Shaping a minibinder against a Streptomyces primase/polymerase domain protein

The target was a Streptomyces DNA primase/polymerase bifunctional N-terminal domain-containing protein, or possibly one domain of it: MVGLEWMPPPGTVWAVEAGEYWDAVRVDRSLGLLALKELGDSAGPVIQDPWGKILYFLVPPGSTRDWDVEHTVPCGPSHYVGVPPLEAEEHSLHWVIPPGRGRGCTRPADLRRELLCVIRPRAVVPGGPTGTRAHEGGSLERAH

The starting design was a 67-residue helical minibinder: SIEKLQTYDLVYDTFMRLQESSISDKTKKKLFKELRKMQLDLKTADSKEIKKIRKEAEKIMDYVLAN

Modelled complex:
């Protein structure tokens, strides 16, 4: 299996324009980690910026054209995303879930659903903890 | 080399600062093209070229911070 054209060599970080190989959805780390937990095995590659406290979910190219989830930033053509090398450690920009291993991008509908769940949790807690979970998240408006 | 890695970091930081700036989309497009070239050139740059790229990136960063 050959390396990805958009992956930086060890020790470097590249700015990569979204739109060709993938789009990305930028979200605050606290909300993103909650959504990631709910996605489980359905999650595709995820980048974390520990300084900015931001996650980037990689989604298929074109997926962010009409993206309307509050408190998130769609990253498509003309937008640059920082891409860490595969071996980057957690103190800097790094992969929470690296690309490869047959793992494709996160499906936009799944990501949208799980982000909306953590942003607008249900008033009534569901009975079973299996499969999809609705947590009482302190997901409040982030109008900044 | 340390200078090469530092120059990569400067180019990356300039990309990100430019993206978040209020600079016009037309000017951003031009400067992104220059920064992409710098990022690619660093892969094979010698010491002399690294210094040149660093100075060019510093000029772009100074412009971005001023606007």
């Amino acid at each position: 299996m050959v390396g990805l054209e958009w992956m930086p060599p060890p020790g470097t970080v590249w700015a990569v324009e979204a739109g060709e190989y993938w789009d990305a959805v930028r979200v605050d780390r606290s909300l993103g980690l909650l959504a990631l937990k709910e996605l489980g095995d359905s999650a595709g590659p995820v980048i974390q910026d520990p300084w900015g406290k931001i996650l980037y979910f990689l989604v298929p190219p074109g997926s962010t054209r009409d993206w309307d989830v509050e408190h998130t930033v769609p990253c498509g053509p003309s937008h640059y995303v920082g891409v860490p090398p595969l071996e980057a450690e957690e103190h800097s920009l790094h992969w929470v879930i690296p690309p490869g291993r047959g793992r494709g991008c996160t499906r936009p509908a799944d990501l949208r659903r799980e982000l909306l769940c953590v942003i607008r949790p249900r008033a009534v807690v569901p009975g079973g903890p299996t499969g999809t979970r609705a947590h009482e998240g302190g997901s409040l408006e982030r109008a900044h | 080399s340390i200078e090469k890695l530092q120059t990569y970091d400067l180019v990356y930081d300039t990309f990100m600062r430019l993206q978040e700036s209020s600079i016009s989309d037309k000017t951003k497009k031009k400067l992104f093209k220059e920064l992409r070239k710098m990022q690619l050139d660093l892969k094979t740059a010698d010491s002399k070229e690294i210094k040149k790229i660093r100075k060019e990136a510093e000029k772009i960063m100074d412009y971005v911070l001023a606007n």

The site centred on target strands carrying two aromatic residues, W14 and Y80. From the binder's first helix, Y8 and Y12 lay against target W14 and its neighbours, while F15, M16 and Q19 met target Y80. From its second helix, F32 and R36 also reached target Y80, and Q39 and K43 rested on target W14. Every structure and outcome here was computed, and none was measured.

We begin with L40R, in the binder's second helix, which increased predicted affinity. Neither side chain touched the target consistently, so the contacts did not explain the gain. This variant became the baseline, the best design so far, on which new changes were made and judged.

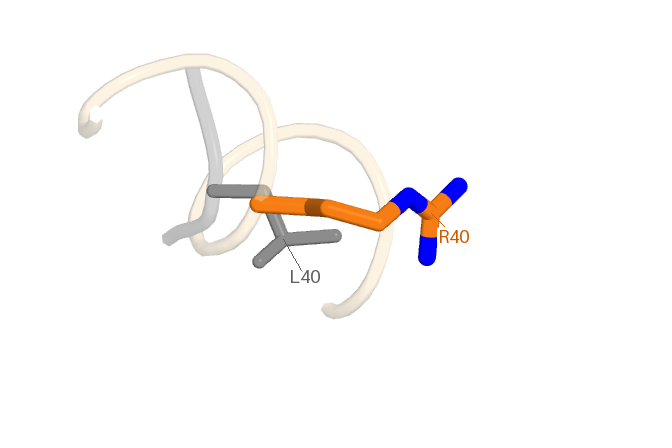
L40R, with no target residue near enough to draw; close-ups show old side chains in gray, new ones in orange and target residues in blue. Each close-up shows one of several predicted models, with close polar atoms joined by dashes; some don't hold up in repeat predictions, and the text doesn't count them.

Next came F15M, R36E, K43I and S47A, together predicted to be helpful. Binder M15 kept the packing against target A15 and Y80, and I43 stayed on target W14, perhaps suiting that ring better than a charged lysine. Binder E36 still hydrogen-bonded to target Y80, despite the like charge of target E17 nearby. Binder M16 lost its packing, and position 47 lay outside the interface. No single change could take the credit, and all four entered the baseline.

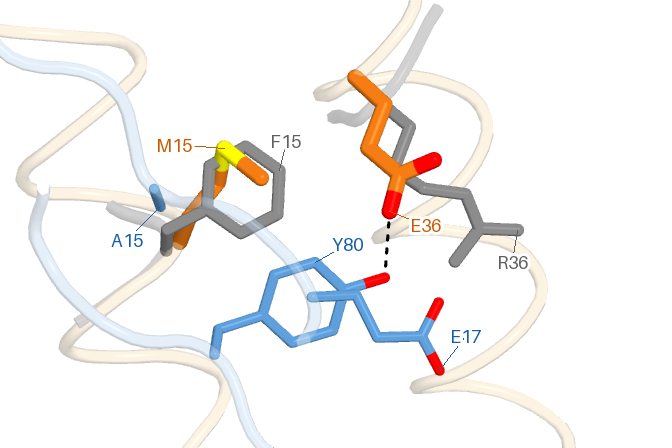
R36E and F15M with target A15, E17 and Y80.

With T7V, M15F, E36K and A66S, predicted affinity decreased. Binder K36 formed a salt bridge with target E17 but gave up the hydrogen bond and packing with target Y80, possibly a poor trade. Binder F15 kept methionine's partners, M16 regained its packing, and positions 7 and 66 had no lasting contact.

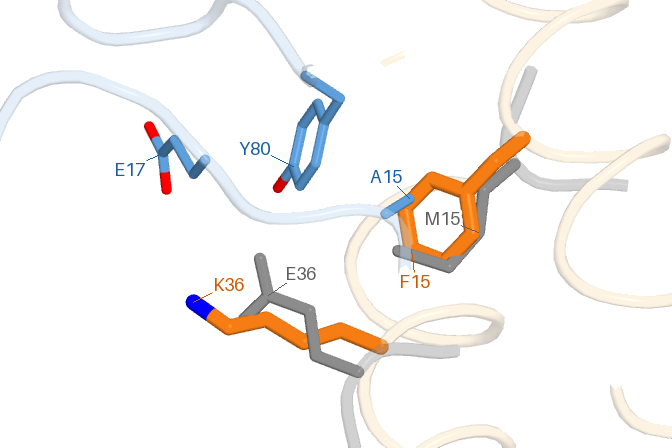
M15F and E36K beside target A15, E17 and Y80.

Combining Y12I, F32H and Q39V was predicted to be very harmful, and the binder could not be placed reliably. In the baseline, its Y12 spanned target V13, W14, A15 and G82, its F32 met target Y80, and its Q39 hydrogen-bonded to the backbone of target A15. Valine cannot make that bond, which may have been part of the cost.

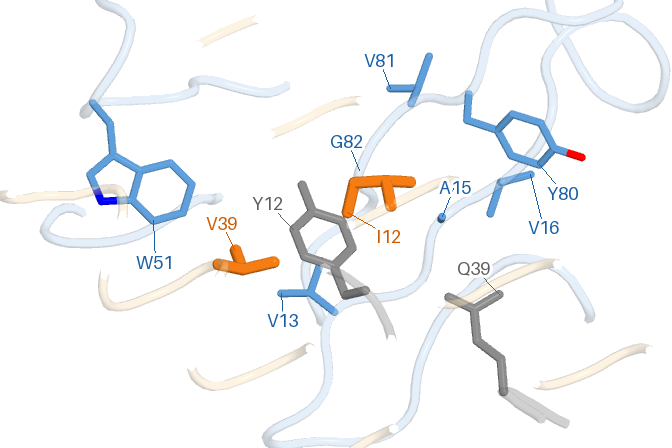
Y12I and Q39V amid target residues including V13, A15, Y80 and G82.

D46N left predicted affinity about the same. This binder loop position engaged the target neither with nor without its charge, and the baseline kept aspartate.

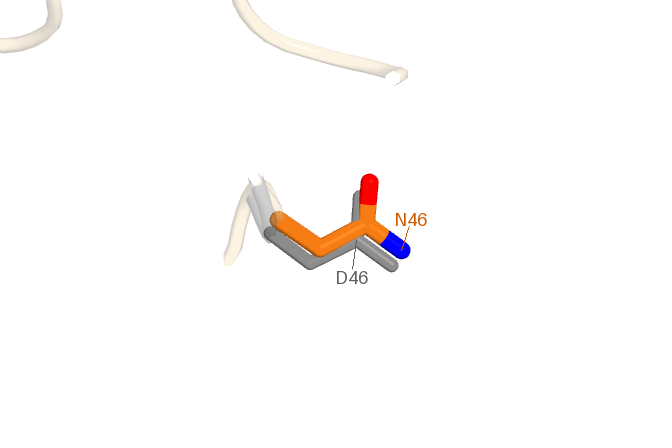
D46N, with no target residue close enough to show.

Predicted affinity fell sharply with M15A, Q19L, Q39S and I43L, and no dependable complex emerged. Binder Q19 had hydrogen-bonded to the backbone of target Y80, which a leucine side chain cannot do. Shortening binder residues 15 and 39 may also have left them unable to reach target A15.

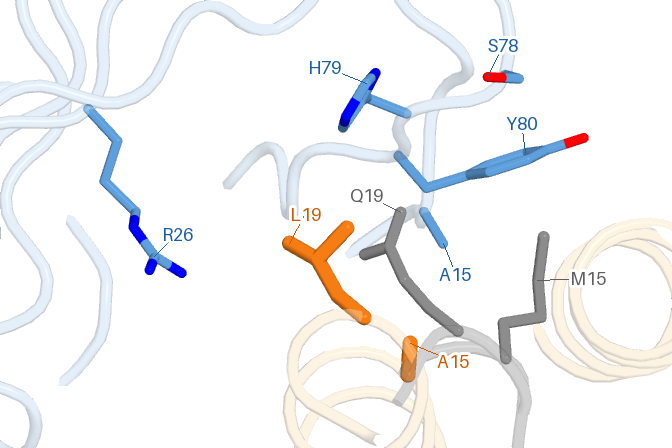
Q19L and M15A near target A15, H79 and Y80.

An all-aromatic set, L5Y, M16F, F32Y and I43F, was predicted to be strongly harmful. Binder F16 gained packing across target A15, Y80, V81 and G82, while Y32 stayed on target Y80 and Y5 remained marginal. Binder residue 43, however, left target W14 for P9. Losing the tryptophan contact may have outweighed the added packing.

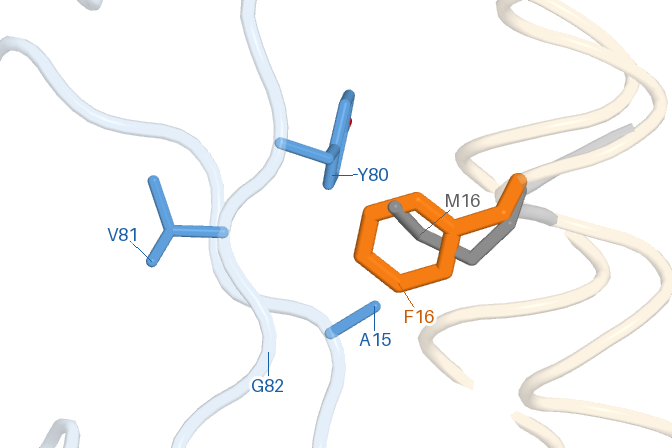
M16F with target A15, Y80, V81 and G82, the old binder laid onto the new pose.

The variant carrying M15L, Q19L and R40K showed a large decrease in predicted affinity. The binder sat differently, with L15 only grazing target V13 and K40 lacking arginine's faint contact with target E5. Its L19 lay against target Y80, V81 and G82 without the backbone hydrogen bond, suggesting that this bond had helped set the orientation.

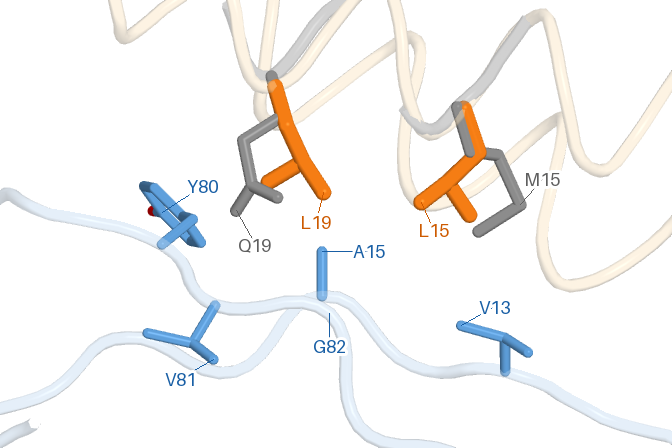
Q19L and M15L with target V13, A15 and Y80 to G82, the old binder superposed on the new pose.

L5I, Y12F, Q39A and I43V also lowered predicted affinity greatly, leaving the binding mode uncertain. Binder position 12 kept its ring, but alanine at 39 removed the amide that had bonded to target A15, and valine at 43 offered target W14 less surface. Their effects could not be separated.

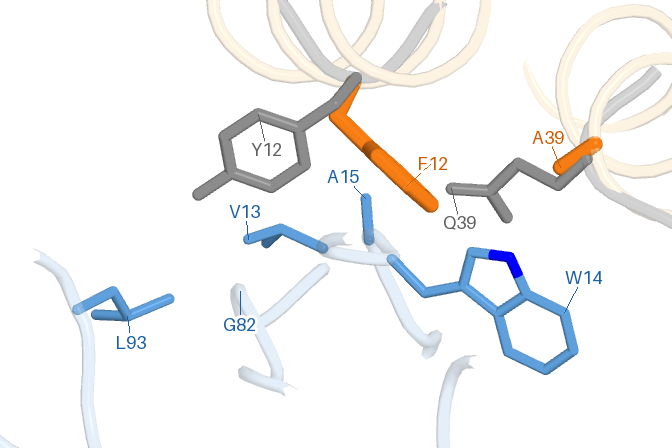
Y12F and Q39A laid onto the earlier pose, with target V13, W14, A15 and G82.

Then came M15Y, Q19M, E36D and I43D, predicted to be very harmful. With no trustworthy placement, I can only reason from the old contacts: the binder lost the Q19 amide, and a charge replaced its hydrophobic contact with target W14.

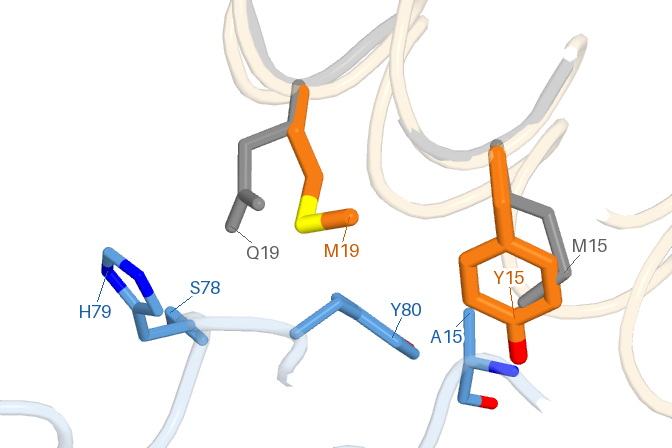
M15Y and Q19M placed on the earlier pose, beside target A15, S78, H79 and Y80.

For Y12K, M15K and F32I, predicted affinity dropped steeply, and the binder's position was unresolved. Two lysines replaced residues that had covered largely nonpolar surface around target A15, where burying charge would probably be costly. The binder also lost a ring that had rested on target Y80.

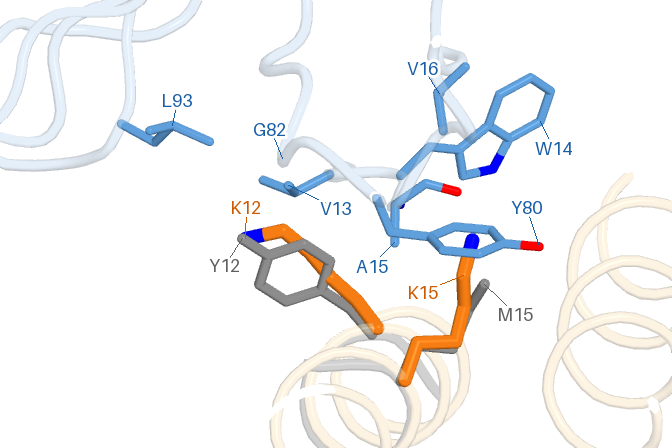
Y12K and M15K overlaid on the earlier pose, with target V13 to V16, Y80 and G82.

M38L, Q39R and R40L together were predicted to do great harm, and gave no convincing arrangement. Binder M38 had been outside the interface, and R40 had only brushed target E5. Arginine may have fitted poorly where binder Q39 met the target backbone, although this variant also undid the earlier helpful change at 40.

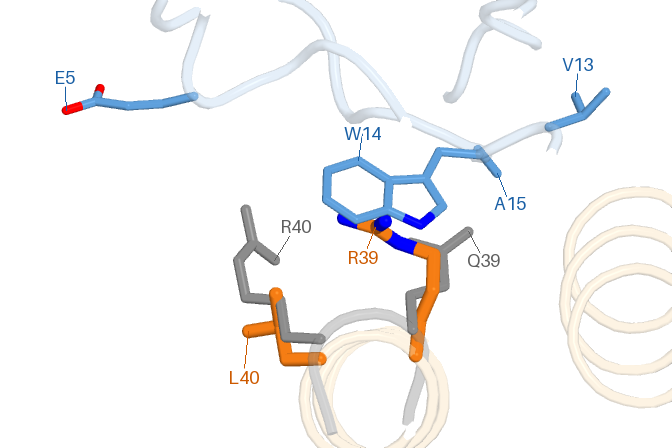
Q39R and R40L set on the earlier pose, with target E5, V13, W14 and A15.

A large decrease in predicted affinity followed L5E, E36R, M38L and R40K. Yet binder R36 gained a salt bridge to target E17 and kept both interactions with target Y80. Only faint contacts at binder positions 5 and 40 disappeared, so the contacts did not account for so large a loss.

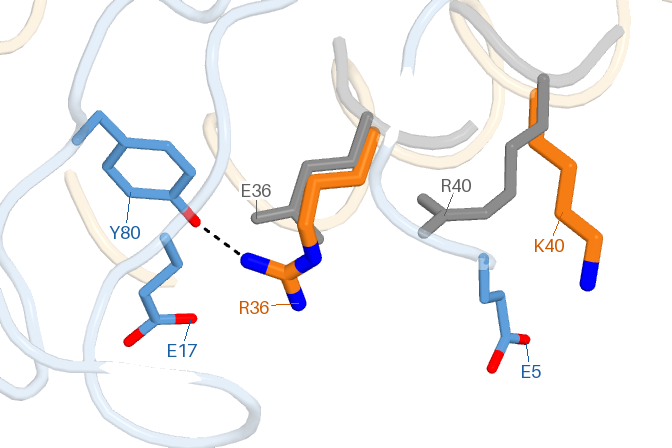
E36R and R40K with target E5, E17 and Y80.

Y12K, F32Q and E36L were predicted to be harmful. Binder K12 retained tyrosine's partners, Q32 and L36 still lay on target Y80, and binder L5 and M16 gained packing. The hydrogen bond from position 36 was gone, however, and a flexible lysine may have covered the surface less well than a ring.

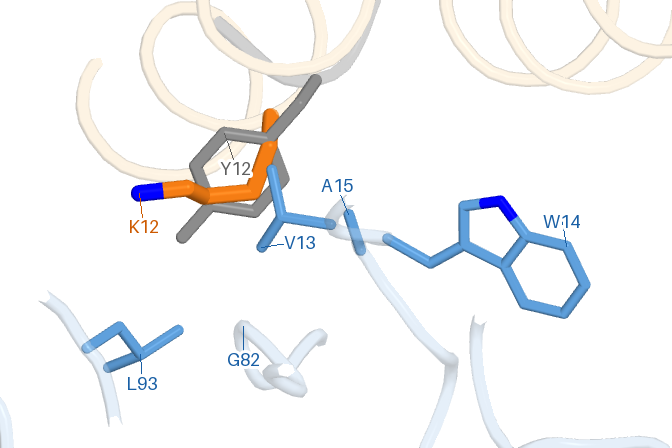
Y12K against target V13, W14, A15, G82 and L93.

On its own, E34Q was predicted to be harmless, with no clear benefit. Neither residue at this second-helix position held a target contact, and the baseline stood.

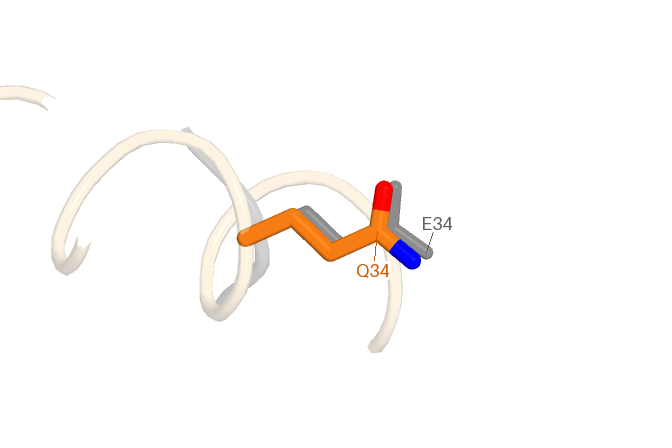
E34Q, with no target residue within drawing range.

Y8F made little difference to predicted affinity. The binder's phenylalanine lay against target T12 and W14 as tyrosine had, suggesting that the hydroxyl contributed little. The change was not kept.

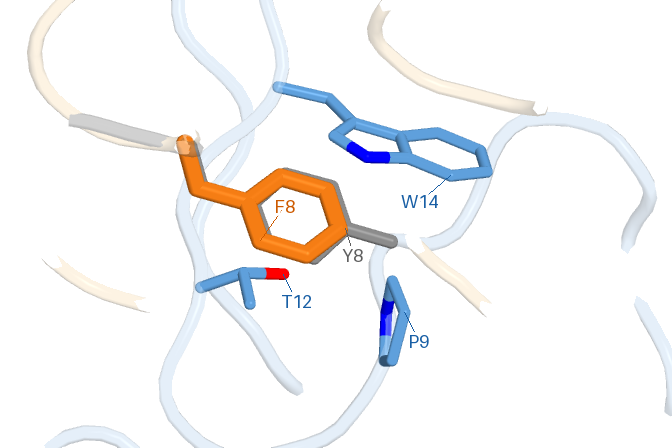
Y8F beside target P9, T12 and W14.

With Q6K, Y8S and S22N, predicted affinity increased. Binder S8 gave up the ring's packing and only skimmed target T12 and V13, while binder positions 6 and 22 stayed out of the interface. Binder R40 now rested on target W14. Perhaps removing the ring allowed that, but no variant isolated the cause. All three changes were kept.

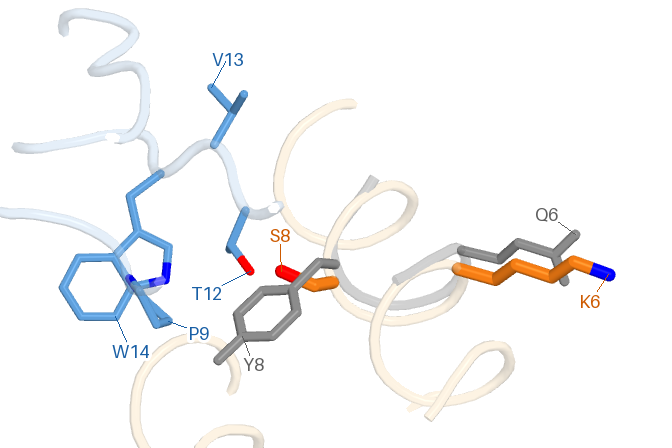
Y8S and Q6K with target P9, T12, V13 and W14.

That variant was the best overall, with a confidently modelled interface and predicted affinity far above the start. It carried Q6K, Y8S, F15M, S22N, R36E, L40R, K43I and S47A: SIEKLKTSDLVYDTMMRLQESNISDKTKKKLFKELEKMQRDLITADAKEIKKIRKEAEKIMDYVLAN

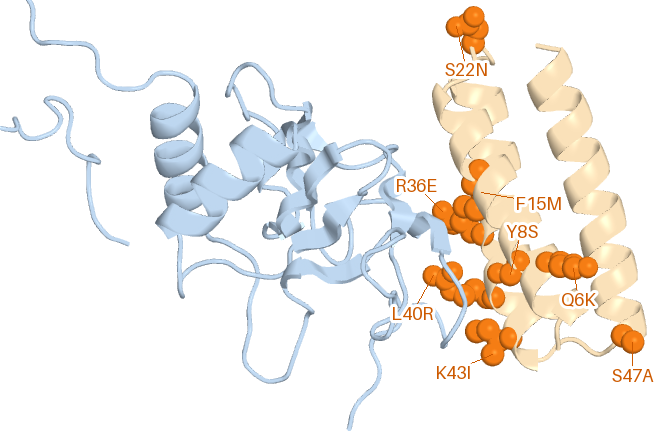
The final complex, with the target in pale blue, the binder in pale orange and side chains that differ from the start as orange spheres.

So what did this target want? The predictions favored covering its W14 and Y80 while hydrogen-bonding to the backbone nearby. On the binder, that meant glutamines at 19 and 39 for the backbone bonds, tyrosine at 12 across target V13 to A15 and G82, and nonpolar M15 and F32 against target Y80. Binder E36 added a hydrogen bond to that tyrosine, while hydrophobic I43 and the long R40 side chain covered target W14. Binder position 8 needed no ring.

The predictions disfavored every variant that replaced binder Y12, Q19, F32, Q39 or I43, though those changes always came with others. Variants that gained a salt bridge to target E17, or broader packing from binder position 16, also fared worse. What the predictions favored was preserving the fit around the two rings and their backbone, ahead of simply adding contacts.